# Designing an antibody Fv against a DUF721 domain-containing protein

A glutamate sits on a helix among isoleucine, valine and methionine side chains, a negative charge in largely nonpolar surroundings. It marks the site considered here on a DUF721 domain-containing protein from Bacteroidota.

Target sequence: MRRSETQSLGSVIKEYLKESRMDGKLAEVEAINSWETIIGKTIARATTNIYIKNSVLYVHLRSSIVRNELFMMRHQIVDAMNNHVGRKVIREIVLR

Starting design: VH: EVQLVQSGAEVKKPGESLKISCKGSGYSFTSYLLGWVRQMPGKGLEWMGIINPFNSDTRYSPSFQGQVTISADKSITTAYLQWSSLKASDTAMYYCARVDVFPFQPFDHWGQGTLVTVSS VL: DIVMTQTPLSSPVTLGQPASISCRSSQSLEFDEGISFLYWLQQRPGQPPRLLIYEASNRFSGVPDRFSGSGAGTDFTLKISRVEAEDVGVYYCMQYNEYPVTFGGGTKVEIK

Predicted complex (target, then binder):
């Protein structure tokens, strides 16, 4: 009598995400999507580009005063974004 | 309840040093910037600069650069404004005010003010 | 530096009547589409300033709805629809669009 192997749908999905490295990319997308929640609608609307590369968040903004004040608060932004996702996704923020 | 409580009024002579304080309570002190604003007797408002109490990063108005020092001690949730050598023209009311960056809301709460009088 | 010009210097008003305060900036305060970093402060006699209006037209928490802000670009207006005794004080416009942060010269609202 041979036992059939059975995997739950959840375990199959987790294995697929791990193999494709989607797990980390989904966390990066969630971090980027949290930008408006963390920073507020006003600043988010003025963001011309936002992306993550090598665990560094790059944010492009038109306003020099906002770039300066966000830079002053950069550590708090990193902490807030990682806490929102529930894991360390970024270690640094660059504002341009 | 968010509170910014400033040190008491000061009467000084020209040439003396002075350090006035602004103590924050009822909020996470290191999660906000803090600014200083001067109001000379019978005059309007003048921005002096801001500080991030978390790491002491500061930015001064060009009019006050080199004239005052803005600092903070996050361990006691207190920011400071200080002069090494006061002038009669430093006679004014000095306010601290909180700057919220998330969401962006400058000067959402103000201290009660510290009156500094410099006379010979 | 952005120069902020307020008019009138003094606004004596009969209780229950409207007041209107103008603020003009030397350059545009438009931060983004439809958003200007123009703020109104109220300073009652013997008190610190308090925030009334943020981003030109939004009332801050706890501000009565008789206060309204309008304008964009370089021209802004603060209106009090029905002046009450507690509205006596000096009103300042402030720009937070570029450093250094600058204020208008103030408009004194008083009861005549």

All structures and binding effects described here come from computation, not measurement. Numbering runs sequentially along each chain. Binder residues are labelled VH or VL, and unlabelled residues belong to the target.

In the starting design, our first lead, the glutamate, Glu69, accepts hydrogen bonds from two CDR-L3 tyrosines. VH covers Met72 and Met73, while CDR-L1 reaches Arg45 and Arg62. Each trial mutates the current lead and is compared with it, and only improvements are carried forward.

## Trial 1: VH Thr30→Ser and VL Tyr99→Trp

VH Thr30 in CDR-H1 hydrogen-bonds to Gln76 through its backbone. VL Tyr99 in CDR-L3 lies against Ile65 and hydrogen-bonds to Asn68 and Glu69. The variant is a poorer predicted binder.

Serine keeps the backbone bond, while tryptophan reaches Met72 but loses the bond to Asn68. Its bulk may disturb neighboring packing, although neither mutation is tested alone.

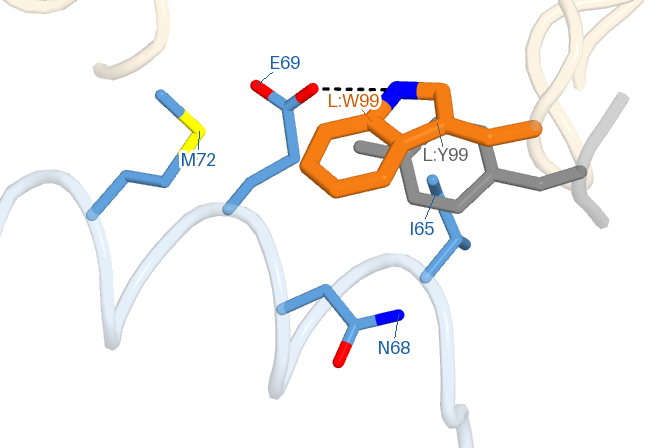
VL Tyr99→Trp beside Ile65, Asn68, Glu69 and Met72, with the old side chain gray, the new one orange and target residues blue. The close-ups each come from a single predicted structure, whose polar contacts are dashed; some don't hold up in repeat predictions, and the text doesn't count them.

## Trial 2: VL Tyr96→Phe

VL Tyr96, the other of these tyrosines, touches Ile65 and hydrogen-bonds to Glu69. Phenylalanine is far inferior by the score, and the complex cannot be modelled reliably. Only a hydroxyl is removed, which suggests that its bond to the carboxylate matters: burying a charge without enough polar partners is costly.

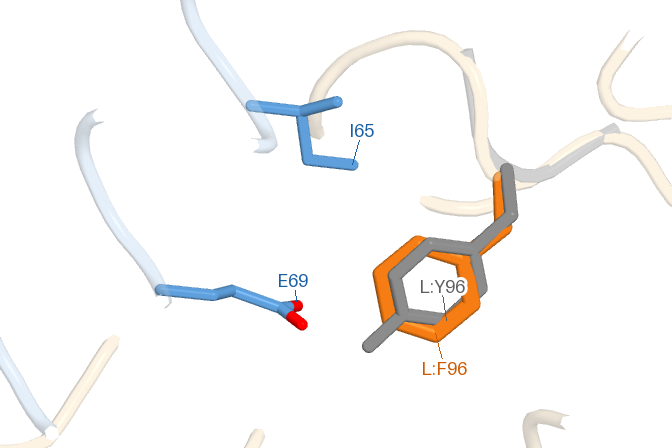
VL Tyr96→Phe near Ile65 and Glu69, with the variant superimposed on the earlier design's pose.

## Trial 3: VH Leu33→Tyr

In CDR-H1, VH Leu33 nestles against Glu69, Met72 and Met73. Tyrosine makes a much poorer predicted binder, with no dependable placement on the target. The larger ring may simply lack room.

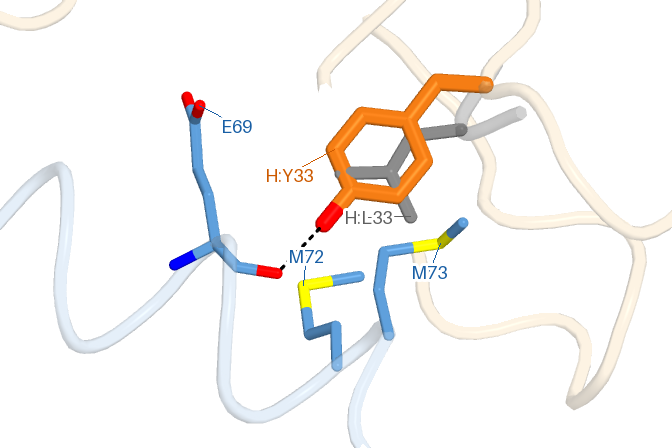
VH Leu33→Tyr with Glu69, Met72 and Met73.

## Trial 4: VH Phe54→Tyr and VL Tyr99→Leu

VH Phe54 in CDR-H2 rests on His75 and Gln76, while VL Tyr99 engages Ile65, Asn68 and Glu69. By the score, this pair is far inferior. No trustworthy structure emerges to explain the loss or divide it between the mutations.

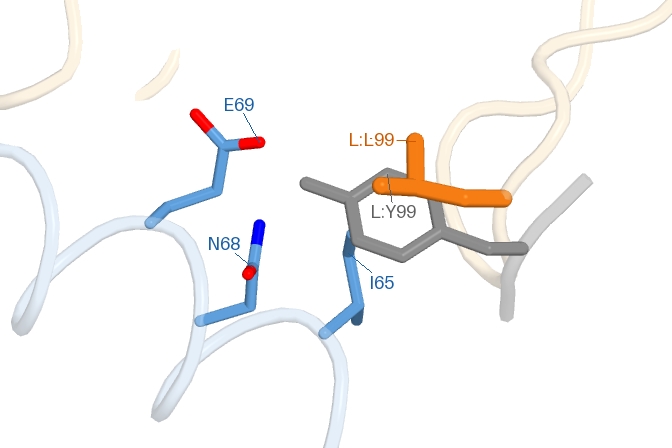
VL Tyr99→Leu with Ile65, Asn68 and Glu69.

## Trial 5: VH Ser31→Arg and VL Tyr99→Ile

VH Ser31 in CDR-H1 only grazes Met73, whereas VL Tyr99 bonds to Asn68 and Glu69. The result is a much poorer predicted binder of uncertain orientation. A branched side chain may fit VL position 99 badly, but the arginine could also contribute.

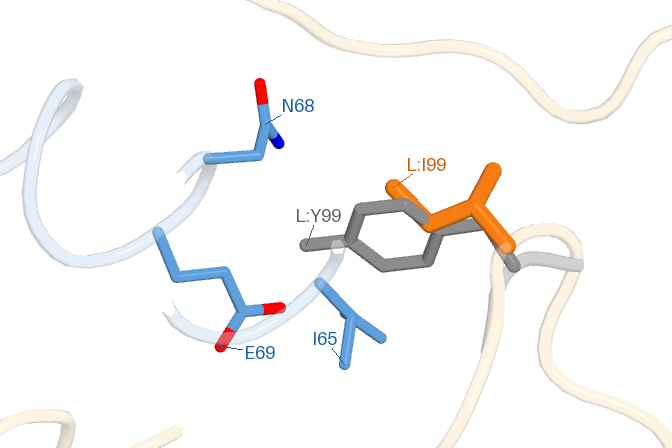
VL Tyr99→Ile beside Ile65, Asn68 and Glu69.

## Trial 6: VL Phe31→Leu

VL Phe31 in CDR-L1 contacts Thr42, Ile43, Ala46, Ser63 and Val66. Leucine is superior by the score, and this variant becomes the current lead.

The smaller side chain rests on Arg62. Meanwhile VL Glu33 gains a salt bridge to Arg45, and VH Phe104 reaches Thr42. Removing the ring plausibly lets the surrounding loops settle more favorably.

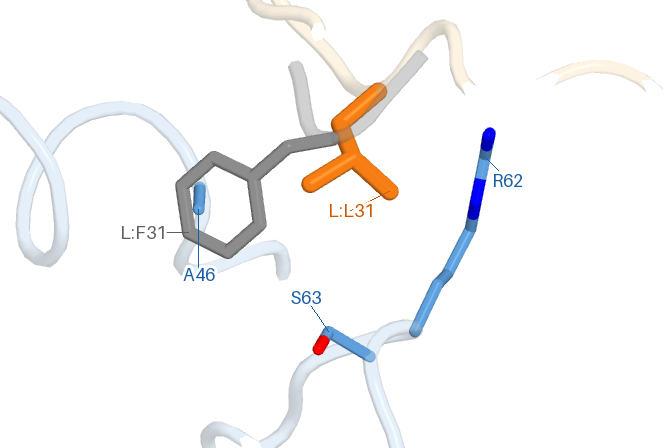
VL Phe31→Leu near Ala46, Arg62 and Ser63, with the old binder superimposed on the new pose.

## Trial 7: VH Asn55→Phe and VH Phe102→Trp

VH Asn55 in CDR-H2 brushes Met72 and Arg74, and VH Phe102 in CDR-H3 sits against Ile39, Met73 and Ile77. Predicted binding is essentially unchanged.

The new phenylalanine meets Arg74 and His75, and tryptophan adds Leu70 and Gln76. However, VH Phe104 leaves Ile43 and Val66, perhaps cancelling those gains.

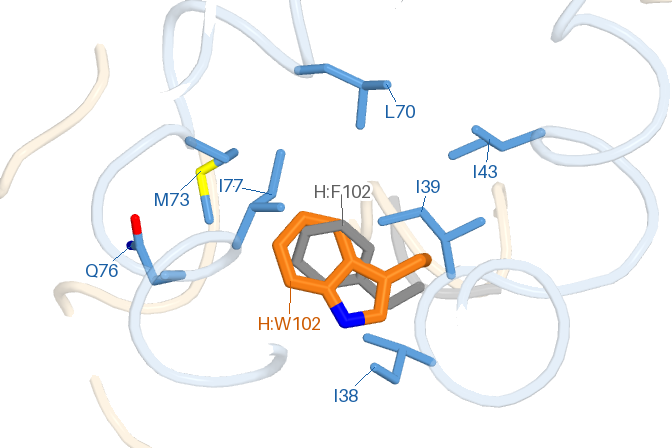
VH Phe102→Trp among Ile39, Leu70, Met73, Gln76 and Ile77.

## Trial 8: VH Phe104→Leu

VH Phe104 in CDR-H3 covers Thr42, Ile43 and Val66. With leucine, the design is a poorer predicted binder. The replacement only skims Ile43, Val66 and Glu69, and the VL Glu33 salt bridge disappears. This mostly nonpolar patch seems to need a larger side chain.

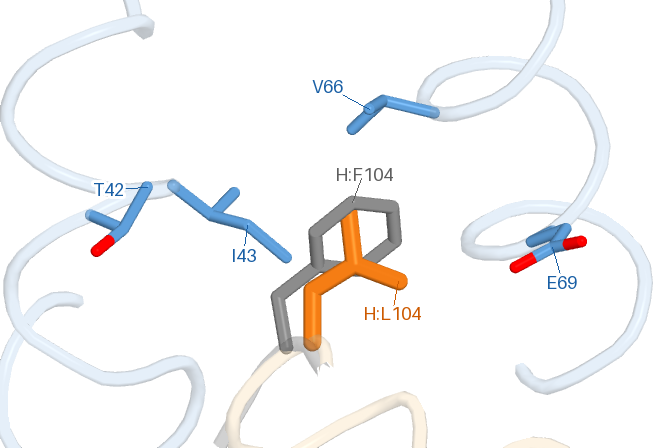
VH Phe104→Leu with Thr42, Ile43, Val66 and Glu69.

## Trial 9: VL Tyr99→Phe

In the current lead, VL Tyr99 touches Ile65, hydrogen-bonds to Asn68 and makes a backbone bond to Ser64. The variant is far inferior by the score.

Phenylalanine still contacts Ile65 and Asn68 but makes neither bond, and VL Glu33 loses Arg45. The hydroxyl probably helps position the ring and its loop.

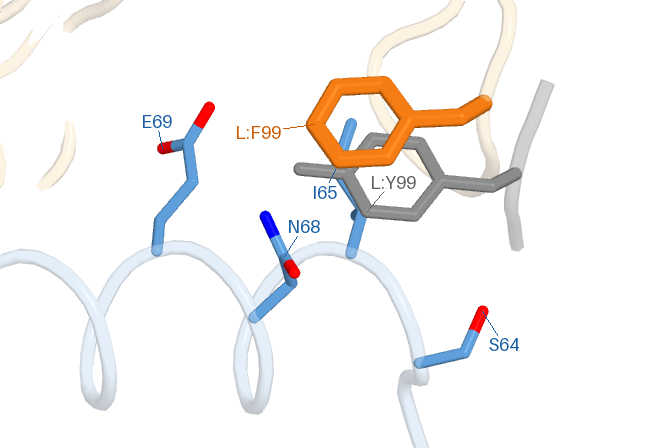
VL Tyr99→Phe with Ser64, Ile65, Asn68 and Glu69.

## Trial 10: VH Phe102→Ile and VH Pro103→Arg

Within CDR-H3, VH Phe102 contacts Ile39, Met73 and Ile77, while VH Pro103 scarcely reaches Ile39. Together the mutations give a better predicted binder, and both are kept.

Their own contacts do not explain this, since isoleucine only grazes Ile38, Ile39 and Gly40, and arginine Thr42. Elsewhere, VH Asn52 gains a hydrogen bond to Gln76, and VH Asn55 one to the Met72 backbone, although some VL bonds are lost. The altered loop may let VH seat better.

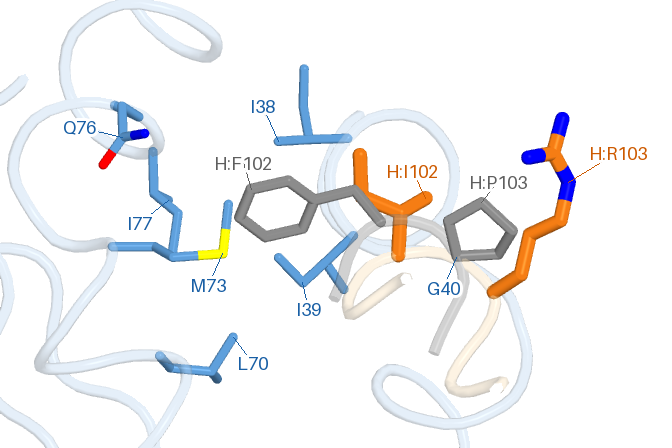
VH Phe102→Ile and VH Pro103→Arg near Ile38, Ile39, Gly40, Met73 and Ile77.

## Trial 11: VH Val101→Ile and VL Ile35→Arg

VH Val101 in CDR-H3 touches Glu69 and Met73, and VL Ile35 in CDR-L1 touches Arg45 and Ala46. The variant is about level with the current lead by the score.

The new isoleucine adds Ile43 and Leu70. The arginine hydrogen-bonds to Thr42 but lies close to Arg45, so repulsion may offset the extra packing.

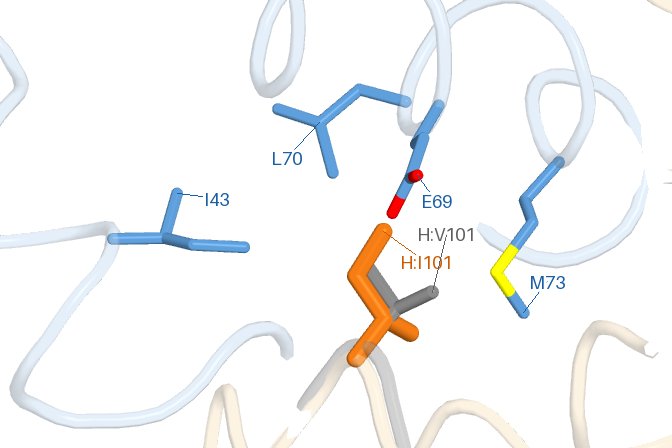
VH Val101→Ile among Ile43, Glu69, Leu70 and Met73.

## Trial 12: VL Glu55→Tyr and VL Tyr96→Val

VL Glu55 in CDR-L2 hydrogen-bonds to Thr42, as VL Tyr96 does to Glu69. Replacing both yields a much poorer predicted binder without a reliable pose. This agrees with trial 2 on the value of the hydroxyl, though either mutation could be responsible.

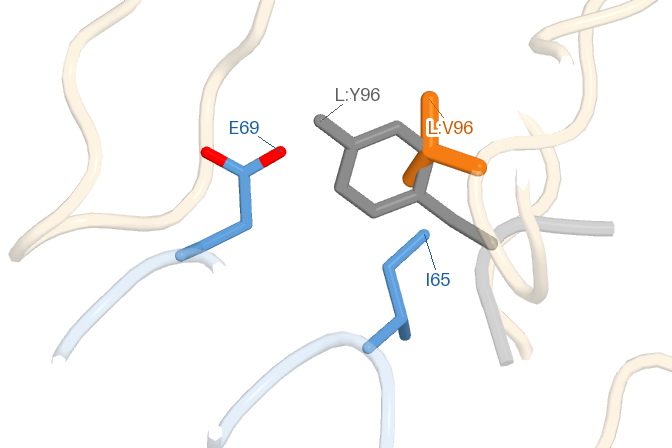
VL Tyr96→Val beside Ile65 and Glu69.

## Trial 13: VH Phe54→Tyr and VL Tyr99→Met

VH Phe54 now rests on Gln76, while VL Tyr99 contacts Ile65 and Asn68 and hydrogen-bonds to Glu69. Predicted binding stays about the same.

Methionine retains Ile65 and Asn68 without the bond, and the new tyrosine adds His75 and a hydrogen bond to Asp79. One change may compensate for the other. Flexible methionine may also fit better than the leucine of trial 4, but the lead has changed since then.

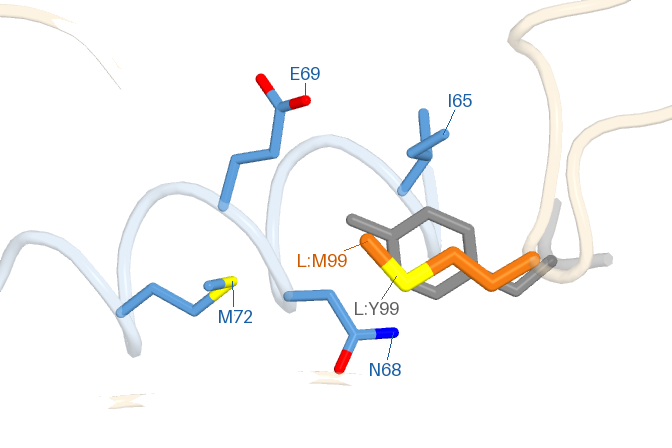
VL Tyr99→Met with Ile65, Asn68, Glu69 and Met72.

## Trial 14: VH Asn55→Phe

VH Asn55 hydrogen-bonds to the backbone of Met72. Phenylalanine is inferior by the score. It touches His75, apparently a poor exchange for that bond. In trial 7, the same mutation had a partner and no such bond to lose.

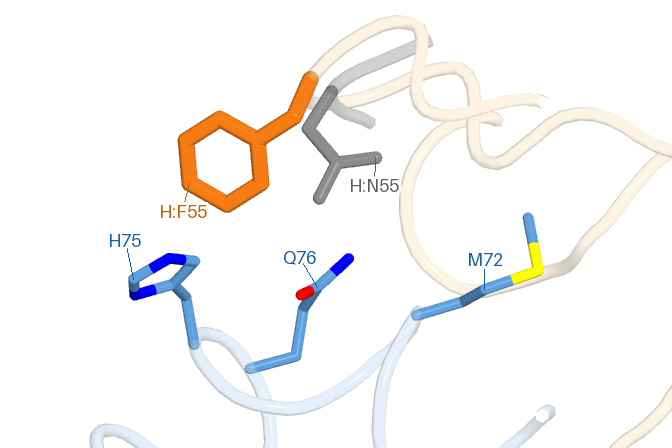
VH Asn55→Phe near Met72, His75 and Gln76.

## Trial 15: VH Phe104→Trp and VL Gly34→Asp

VH Phe104 lies over Thr42, Ile43, Ile65 and Val66, while VL Gly34 in CDR-L1 makes no consistent contact. The pair is superior by the score and joins the current lead.

Tryptophan keeps that patch and extends to Glu69, and aspartate forms a salt bridge with Arg45. Broader packing and complementary charge could both help, but their shares are unknown.

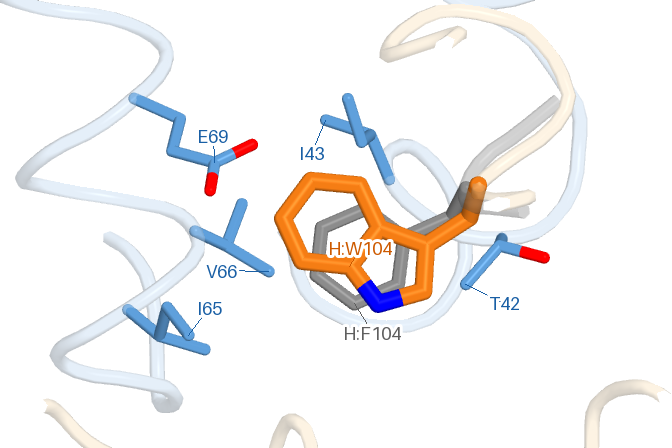
VH Phe104→Trp with Thr42, Ile43, Ile65, Val66 and Glu69.

## Trial 16: VH Ile102→Thr

VH Ile102 lightly brushes Ile38, Ile39 and Gly40. Threonine gives a comparable predicted binder, so isoleucine stays. The new side chain rests on Ile39, and the result suggests a tolerant position.

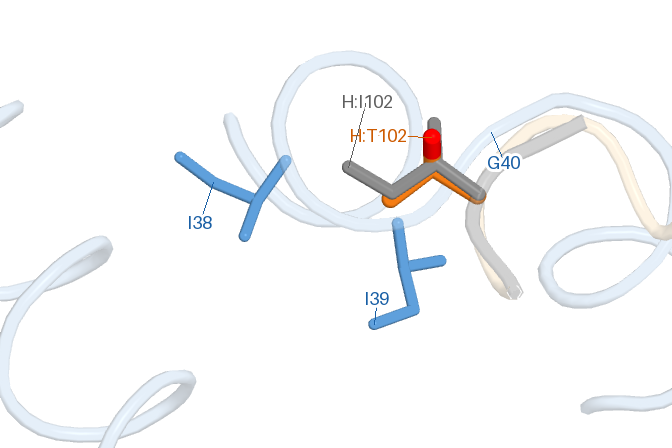
VH Ile102→Thr beside Ile38, Ile39 and Gly40.

## The final design

The best design overall comes from trial 15 and is a far better predicted binder than the start, with a confidently modelled interface. It carries VH Phe102→Ile, VH Pro103→Arg, VH Phe104→Trp, VL Phe31→Leu and VL Gly34→Asp.

Final sequence: VH: EVQLVQSGAEVKKPGESLKISCKGSGYSFTSYLLGWVRQMPGKGLEWMGIINPFNSDTRYSPSFQGQVTISADKSITTAYLQWSSLKASDTAMYYCARVDVIRWQPFDHWGQGTLVTVSS VL: DIVMTQTPLSSPVTLGQPASISCRSSQSLELDEDISFLYWLQQRPGQPPRLLIYEASNRFSGVPDRFSGSGAGTDFTLKISRVEAEDVGVYYCMQYNEYPVTFGGGTKVEIK

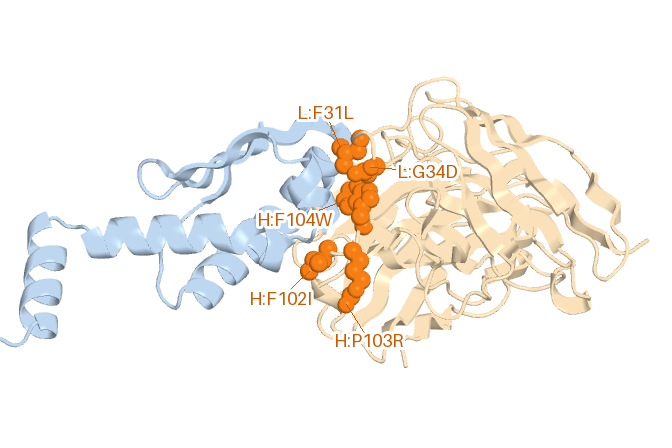
The final complex, with the target pale blue, the binder pale orange and side chains that differ from the start as orange spheres.

## What this target wants from a binder

Around Ile65, Asn68 and Glu69, the predictions favor tyrosines at VL 96 and VL 99, which combine packing with hydrogen bonding. Methionine at VL 99 is tolerated in one pairing. The patch at Ile43 and Val66 prefers a large aromatic at VH 104, while the surface around Met72 suits leucine at VH 33 and a hydrogen-bonding asparagine at VH 55. Near Arg45 and Arg62, the favored CDR-L1 combines acidic side chains with leucine at VL 31. VH 102 appears more permissive.

The predictions argue against removing either tyrosine hydroxyl, placing a bulky ring at VH 33 or shrinking VH 104. Paired mutations suggest, less firmly, avoiding branched aliphatic residues at VL 99 and expecting little from positive charge beside Arg45.